The target was the chaperone SicP from Vibrio.

Target sequence: MNHELLLNRLGEKLGLPLVFDQSNQCMLLLDEHLMVSIAPNDQDWMLRCMLTTVEPEIEGKTFKRALQLNHALNELGIGHIFYEESTRALIYQVRIHSPQNGDEIFEQLTEVVSQYEQLYTDFHQNNLSNEHVTSLGGVHYAD

Starting nanobody, numbered sequentially along the chain rather than by an antibody scheme: EVQLVESGGGLVQAGGSLRLSCVASGITLSKRSMAWYRQPPGNERDWVATIISNSRLLADSVKGRFTVSRDNAKNTLYLQMNSLEPEDTATYYCWDPGNDIWGQGTLVTVSS

The predicted pose of the binder on its target:
């Protein structure tokens, strides 16, 4: 599959020209702070979304929260969170497996951004409270 | 039978504000990716803004002056335009890229 053609089709759907840069990535900056990187990886696309930099003073709480959210993502959502030590960043990553056309990628990007928004809010508002986060995407679970 | 209907255009003096509406029928706008374009007189359609889920991309020429929002209860997409300039004069269209459906447009004229 031609990754440049797929990216061009996605750009048409978003209303702006998209290209892979010299690092073979395409960066989107939503609301001037939500960073989404799109990169081809063999037959797949990897979407990487910057969640937060891990502050040393609260590192344990931050990693615990990431593990809790990963459990929820596995049950109810898509993708996963990992830690990139060189930048001290938590990254939300989704693999789009063997994308076939631009419409498919456009719909998957919309879903990824929706999930990213909720994760970003979780890390920038608070840690886990005792009552719990039991929802991704607005679904509430009994405690 | 998806329909998009824009409204809210009109004549406004430079420095003024307008809010455009795009009412959708046949689809639910909640969490959809939607866009605003404009066509200045005698020119091609230019991209203005896109909302992906609840996050926004804005053209450089309108950053800081325009924003996009959505009211799910009214199934309506908005374009808030502040600090309007004569160069903003255009017919404004909303677009559903998922269905490739355009509205008929609403005219905005900014006088000096």
């Amino acid at each position: 599959m031609n990754h440049e053609l797929l990216l061009n089709r996605l750009g048409e759907k978003l209303g702006l020209p998209l290209v892979f840069d010299q690092s073979n990535q395409c960066m989107l900056l939503l609301d001037e702070h939500l960073m989404v990187s799109i990169a081809p990886n063999d037959q797949d696309w990897m979407l990487r979304c910057m969640l937060t930099t891990v502050e040393p003073e609260i590192e344990g709480k931050t990693f615990k929260r990431a593990l809790q959210l990963n459990h929820a993502l596995n049950e109810l959502g898509i993708g996963h969170i990992f830690y990139e030590e060189s930048t001290r960043a938590l990254i939300y990553q989704v693999r789009i497996h063997s994308p076939q056309n631009g419409d498919e990628i456009f719909e998957q990007l919309t879903e990824v951004v929706s999930q990213y928004e909720q994760l970003y809010t979780d890390f920038h508002q608070n840690n886990l409270s005792n009552e719990h986060v039991t929802s991704l995407g607005g679904v509430h679970y009994a405690d | 039978e998806v329909q998009l209907v824009e409204s809210g255009g009109g004549l406004v003096q430079a420095g003024g504000s307008l809010r455009l509406s795009c009412v959708a029928s046949g689809i639910t706008l909640s969490k959809r990716s939607m866009a605003w374009y404009r066509q200045p007189p005698g020119n091609e359609r230019d991209w203005v803004a896109t909302i992906i889920s609840n996050s926004r991309l804005l053209a450089d020429s309108v950053k800081g002056r325009f924003t996009v929002s959505r009211d799910n209860a009214k199934n309506t997409l908005y374009l808030q335009m502040n600090s309007l300039e004569p160069e903003d004069t255009a017919t404004y269209y909303c677009w559903d890229p998922g269905n490739d459906i355009w509205g008929q447009g609403t005219l905005v004229t900014v006088s000096s």

The structures and binding effects described here are computed predictions, not experimental findings.

The first step was Ser30Asn, in the binder's CDR1, where the serine had no lasting contact with the target. With the swap in place, predicted binding was about the same as for the starting design, which remained the running best. The asparagine found no steady partner either, so this exchange of polar side chains probably mattered little to the interface.

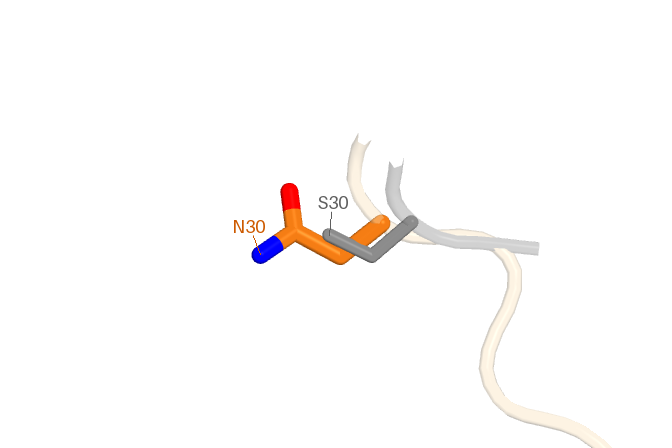
Ser30Asn is shown with the old side chain in gray and the new one in orange; target residues, blue in these close-ups, are too distant to appear here. Each close-up shows one of several predicted models, with close polar atoms joined by dashes; the discussion ignores those that don't recur across predictions.

Ser55Glu + Arg56Gln + Leu57Asn altered a stretch of CDR2. Ser55 and Leu57 had rested against the target's Leu30, with Ser55 also hydrogen-bonding to target Glu117 through side chain and backbone. Arg56 had held target Asp31 by packing, backbone hydrogen bonds and a salt bridge. Introduced together, the swaps were a severe setback for predicted binding, and no reliable complex emerged. Adding negative charge near acidic residues and removing a hydrophobic contact were both plausible causes, but this step could not separate them.

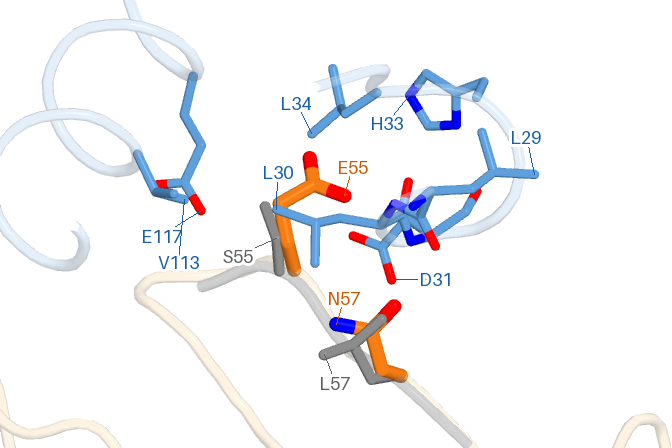
Ser55Glu and Leu57Asn are laid onto the earlier design's pose, near target Leu30, Asp31, Leu34 and Glu117.

Thr50Leu replaced a CDR2 threonine that hydrogen-bonded to the backbone of target Leu14. The result was a steep decline in predicted binding. The leucine packed against Leu14, and the binder's Ile52 gained contact with target Leu30, but the hydrogen bond was gone. Extra hydrophobic contact apparently could not compensate for depriving a backbone group of its polar partner.

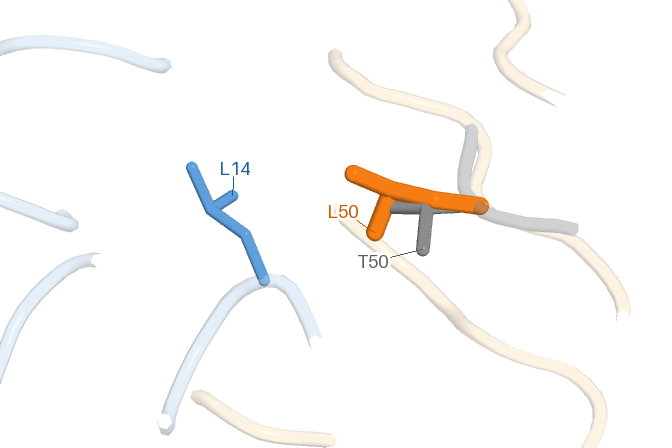
Thr50Leu is shown beside target Leu14.

Ser53Asn concerned a CDR2 serine that lay against Ser114 and hydrogen-bonded to Glu117, both on a target helix. Once it was introduced, the modelled interaction weakened sharply, leaving no dependable pose. Asparagine can also form hydrogen bonds, so its greater bulk so close to the helix was the likelier problem.

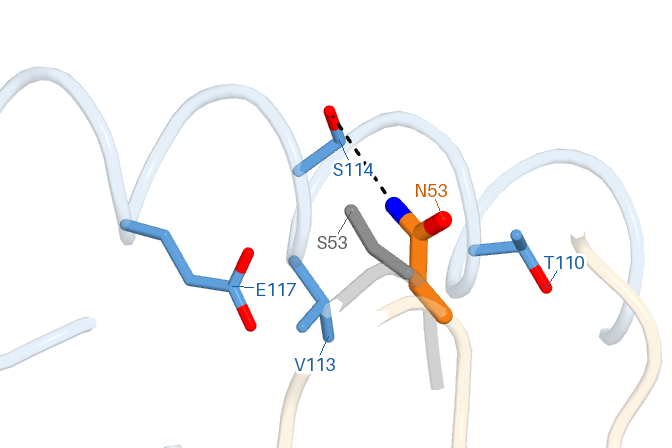
Ser53Asn is shown with target Thr110, Val113, Ser114 and Glu117.

Asn54Ala shortened the next CDR2 residue, whose backbone hydrogen-bonded to target Glu117. With alanine in place, predicted binding was weaker than for the running best. The backbone bond survived, so the contacts did not explain the loss. Asparagine often stabilizes tight turns and may have helped shape this loop.

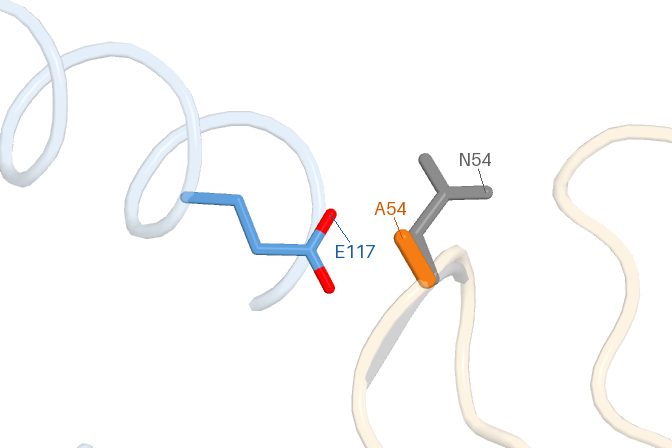
Asn54Ala is shown beside target Glu117.

Ser53Arg returned to the serine that touched target Ser114 and Glu117. Introduced into this binder, it was a major setback for predicted binding, and the model could not place the variant with confidence. A positive charge might have complemented Glu117, but arginine, like asparagine, was probably too large for the site.

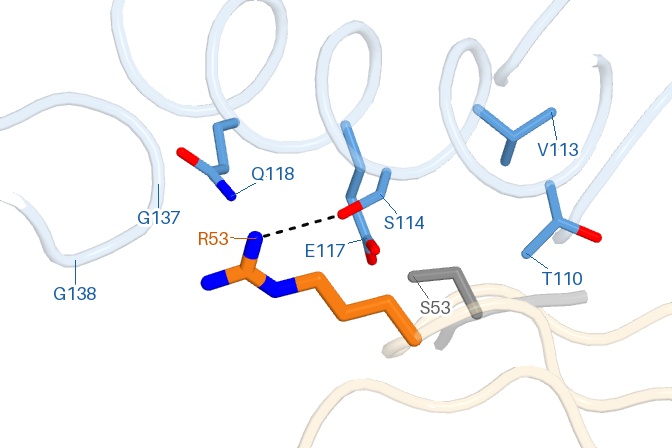
Ser53Arg is shown with target Thr110, Val113, Ser114, Glu117 and Gln118.

Lys31Ser removed a CDR1 lysine that only grazed the target's Thr110, Ser114, Gln118 and Gly137. What followed was a decline in predicted binding. The serine kept just a faint contact with Thr110. Such marginal contacts offered little explanation, although the lysine's reach or its charge near an acidic surface may have helped.

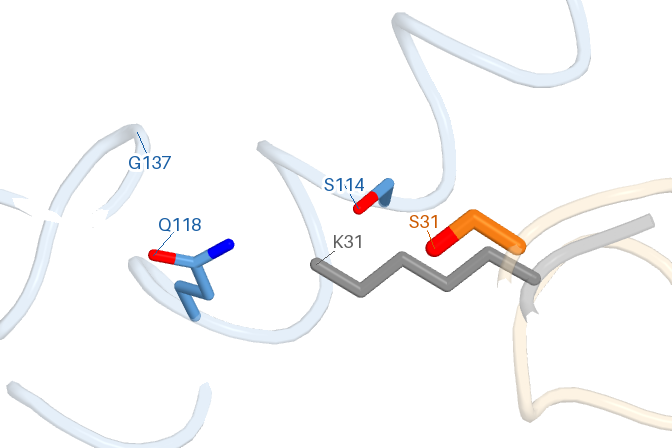
Lys31Ser is shown with target Ser114, Gln118 and Gly137.

Ser33Ala + Ser53Ile + Pro97Arg involved all three CDRs. Ser33 had touched target Phe106 and hydrogen-bonded to target Thr110, while Ser53 had met target Ser114 and Glu117. Pro97 had nestled against target Lys13 and Phe106, its backbone hydrogen-bonding to the lysine. Once the swaps were introduced, the modelled interaction weakened greatly and no trustworthy pose remained. Isoleucine may have crowded position 53, and arginine brought a like charge toward Lys13, but no single swap could be blamed.

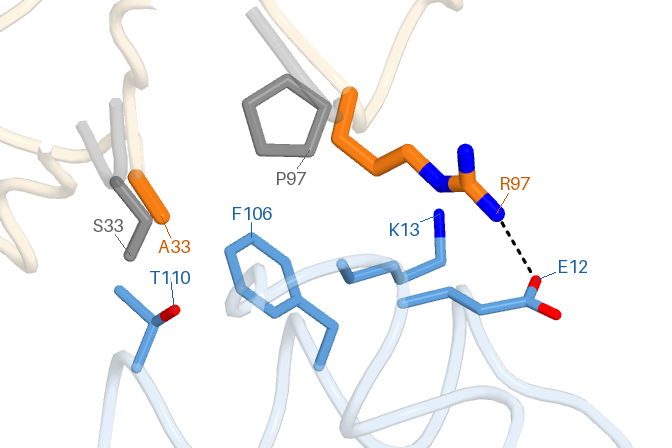
Pro97Arg and Ser33Ala are shown with target Glu12, Lys13, Phe106 and Thr110.

Ser55Glu was then tried alone, replacing the serine that touched target Leu30 and hydrogen-bonded to target Glu117. With it in place, predicted binding was far weaker than for the running best, and the binder's position was uncertain. This swap was therefore enough to account for the earlier CDR2 combination's result. Glutamate probably crowded the site while setting one carboxylate against another.

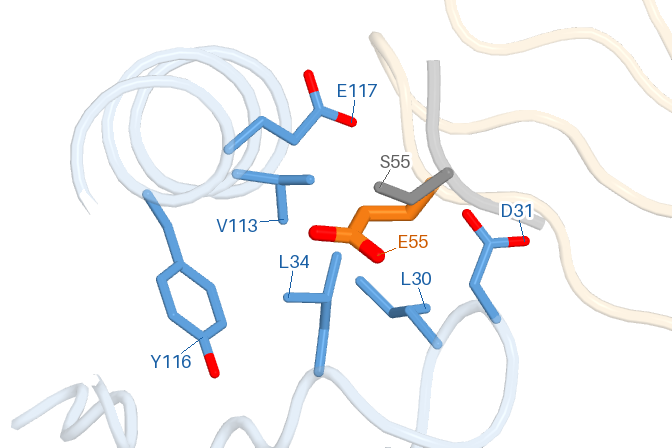
Ser55Glu is laid onto the earlier design's pose, near target Leu30, Asp31, Leu34 and Glu117.

Gly98Tyr added a side chain in CDR3, where the glycine had only brushed target Lys13 and Phe106. Introduced into this binder, it was an improvement for predicted binding, and the variant became the running best. The tyrosine packed against Phe106. Elsewhere, the binder's Thr50, Ile52 and Trp95 gained contacts with the target's Leu14, Thr110 and Glu12, respectively. The ring likely covered exposed aromatic surface and helped the binder settle more closely.

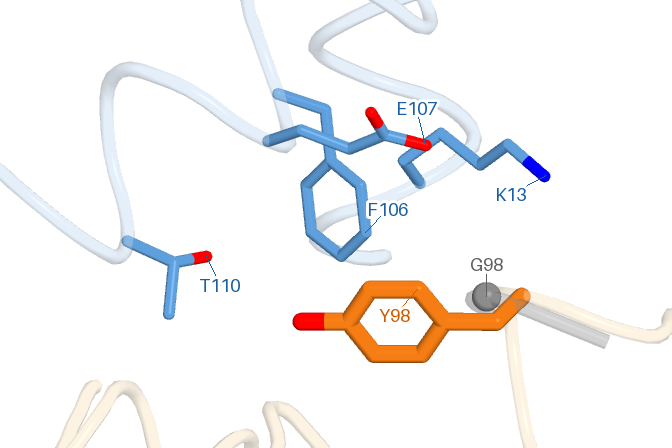
Gly98Tyr is shown with target Lys13, Phe106, Glu107 and Thr110.

Lys31Leu + Thr50Leu + Asn54Glu was built on that design. Lys31 had skimmed target Thr110, Ser114 and Gln118, Thr50 had packed against target Leu14 and bonded to its backbone, and the backbone of Asn54 had bonded to target Glu117. The result was a large decline in predicted binding, with no credible pose. Thr50Leu had been very costly alone and may have sufficed here, leaving the effects of the other swaps unknown.

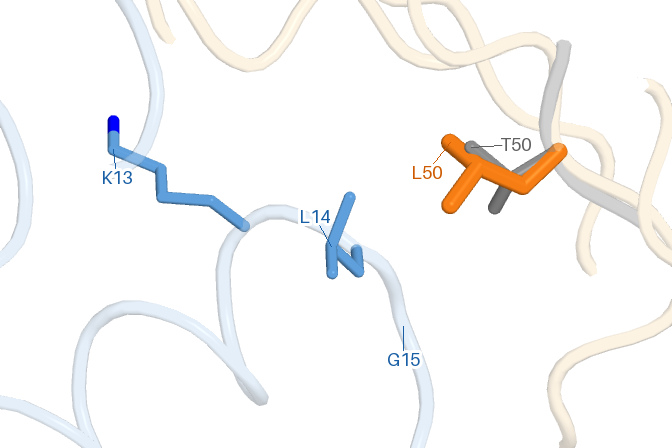
Thr50Leu is laid onto the earlier design's pose, near target Lys13, Leu14 and Gly15.

Ser55Arg + Arg56Trp + Tyr98Phe changed the serine beside target Leu30 and Glu117, the arginine paired with target Asp31, and the tyrosine against target Phe106. Once they were introduced, the modelled interaction weakened drastically, and the complex could not be reliably placed. Crowding at position 55 was one suspect, since arginine is long, like glutamate, despite its opposite charge. The tryptophan and phenylalanine could not be judged separately.

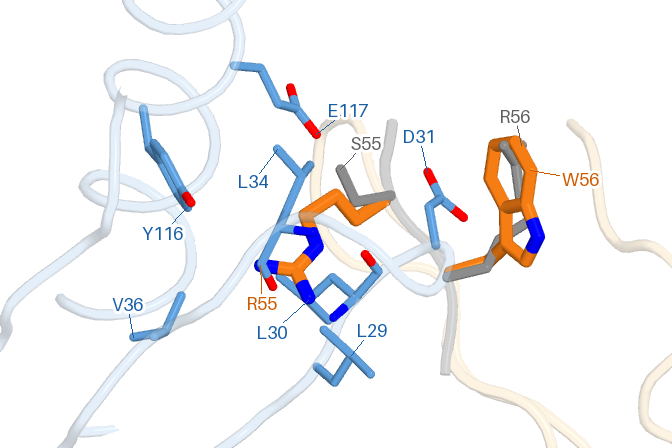
Ser55Arg and Arg56Trp are laid onto the earlier design's pose, near target Leu30, Asp31, Leu34 and Glu117.

Ser33Ala + Ser53Ala + Asp100Glu trimmed two serines and lengthened a CDR3 side chain. The serines had touched target Phe106 and Ser114 and hydrogen-bonded to target Thr110 and Glu117, respectively, while Asp100 had no steady partner. With these swaps in place, predicted binding was stronger than for the running best, and all three were carried forward. The alanines kept the packing without the hydrogen bonds, and the binder's Thr50 stopped packing against target Leu14. Glu100 formed salt bridges with target Arg9 and Lys13, plausibly thanks to its longer reach, though the gain belonged to the set as a whole. The tolerance of alanine suggested that small size mattered more than a hydroxyl at position 53.

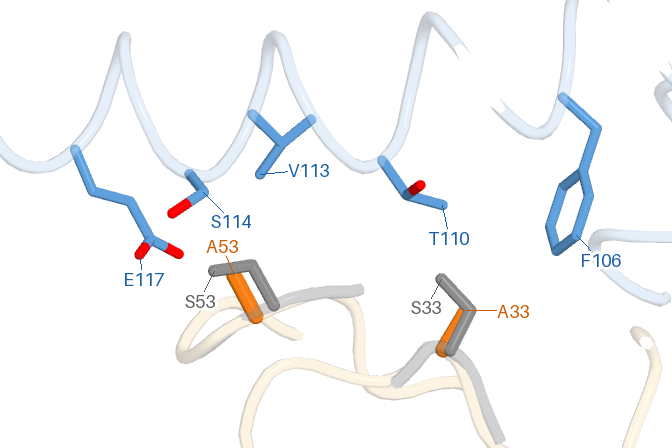
Ser53Ala and Ser33Ala are shown with target Phe106, Thr110, Val113, Ser114 and Glu117.

Tyr98Pro replaced the CDR3 ring that lay against target Phe106. Introduced into this binder, it was a setback for predicted binding, and tyrosine stayed. Proline still touched Phe106, so contact alone did not explain the difference. Like glycine, it presumably covered less of that surface than tyrosine, and it may also have constrained the loop.

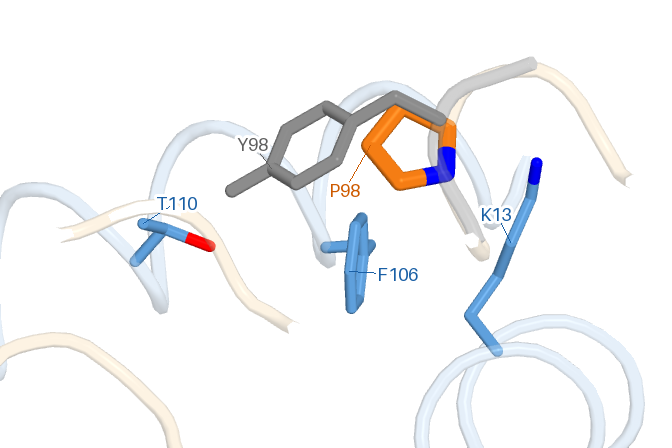
Tyr98Pro is shown with target Lys13, Phe106 and Thr110.

Arg56Leu replaced the CDR2 arginine that engaged target Asp31 through a salt bridge and backbone hydrogen bonds. What followed was an improvement in predicted binding, making this the running best. The salt bridge vanished, the backbone bonds persisted, and the binder's Ile52 gained contact with target Leu30. Exposed salt bridges often contribute little because water competes for the charges, and leucine may have let the loop sit better.

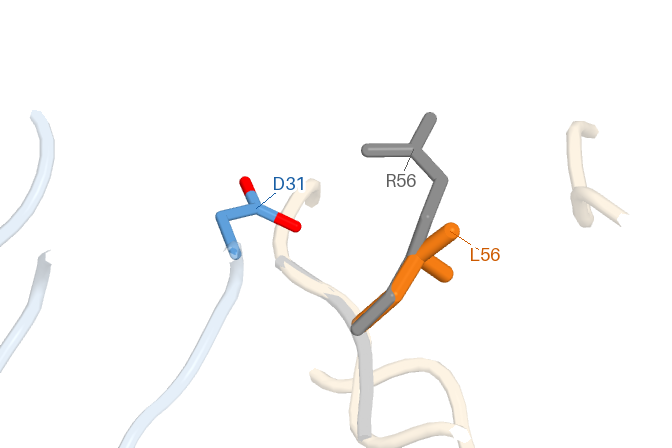
Arg56Leu is shown beside target Asp31.

Ser55Tyr put an aromatic ring in place of the serine that touched target Leu30 and bonded to target Glu117. Once it was introduced, the modelled interaction weakened severely, with no convincing pose. Acidic, basic and aromatic replacements had now all accompanied large losses, the basic one only in combination, which pointed to a lack of room.

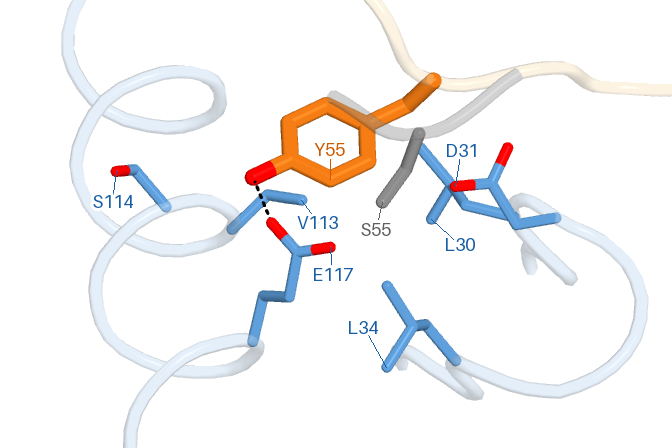
Ser55Tyr is laid onto the earlier design's pose, near target Leu30, Asp31, Leu34 and Glu117.

Thr50Ile exchanged the threonine bonded to the backbone of target Leu14 for a similarly branched, nonpolar residue. With it in place, predicted binding was far weaker than for the running best. Isoleucine packed against target Leu14 and Leu16 but could not make the hydrogen bond. The binder's framework Trp47 also lost a bond to the Leu14 backbone, and Ile52 lost contact with target Leu30. As with leucine, a larger side chain lacking the hydroxyl seemed to disturb a closely fitted polar site.

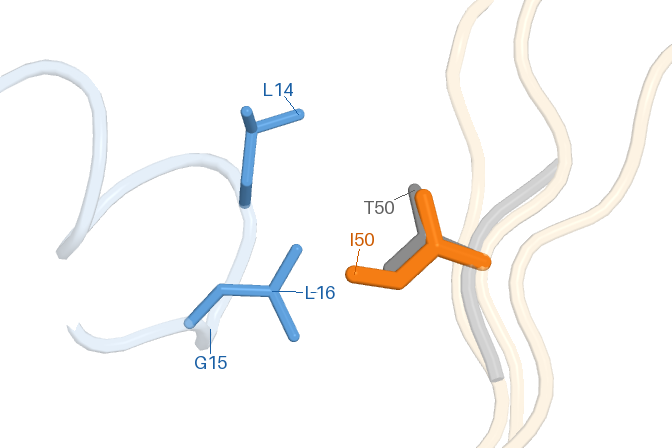
Thr50Ile is shown with target Leu14, Gly15 and Leu16.

The best design overall carried Ser33Ala + Ser53Ala + Arg56Leu + Gly98Tyr + Asp100Glu. It was predicted to bind far better than the starting design, with a confidently modelled interface.

Final sequence: EVQLVESGGGLVQAGGSLRLSCVASGITLSKRAMAWYRQPPGNERDWVATIIANSLLLADSVKGRFTVSRDNAKNTLYLQMNSLEPEDTATYYCWDPYNEIWGQGTLVTVSS

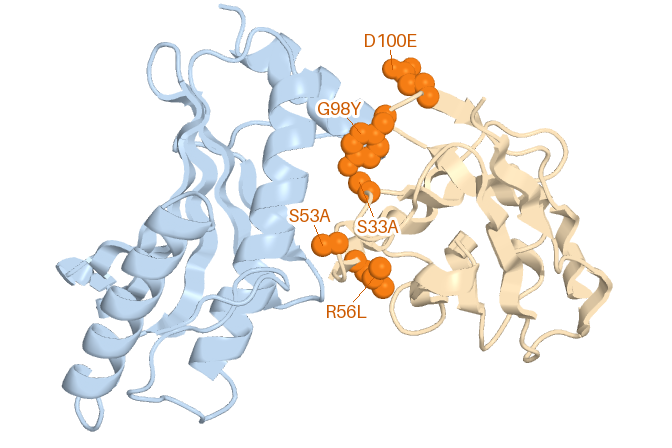
The final complex is shown with the target in pale blue, the binder in pale orange and the changed side chains as orange spheres.

The predictions favored a closely fitted CDR2. Binder Thr50, joined by Trp47, hydrogen-bonded to the backbone of target Leu14, while Ile52 and Leu57 supplied hydrophobic cover for target Leu30. Positions 53 and 55 suited small residues, with alanine against target Ser114 and serine bonded to target Glu117. Asparagine was preferred to alanine at 54, and in the final model its side chain also bonded to Glu117. Position 56 held target Asp31 through its backbone and did better with leucine than arginine.

Around target Phe106, the models favored the binder's Ala33, Pro97 and an aromatic Tyr98, which in the final complex also hydrogen-bonded to target Thr110. They also retained Lys31 at the binder's rim and placed its Glu100 within reach of target Arg9 and Lys13. Above all, they argued against larger side chains at 53 or 55, and against trading the hydroxyl at 50 for hydrophobic bulk.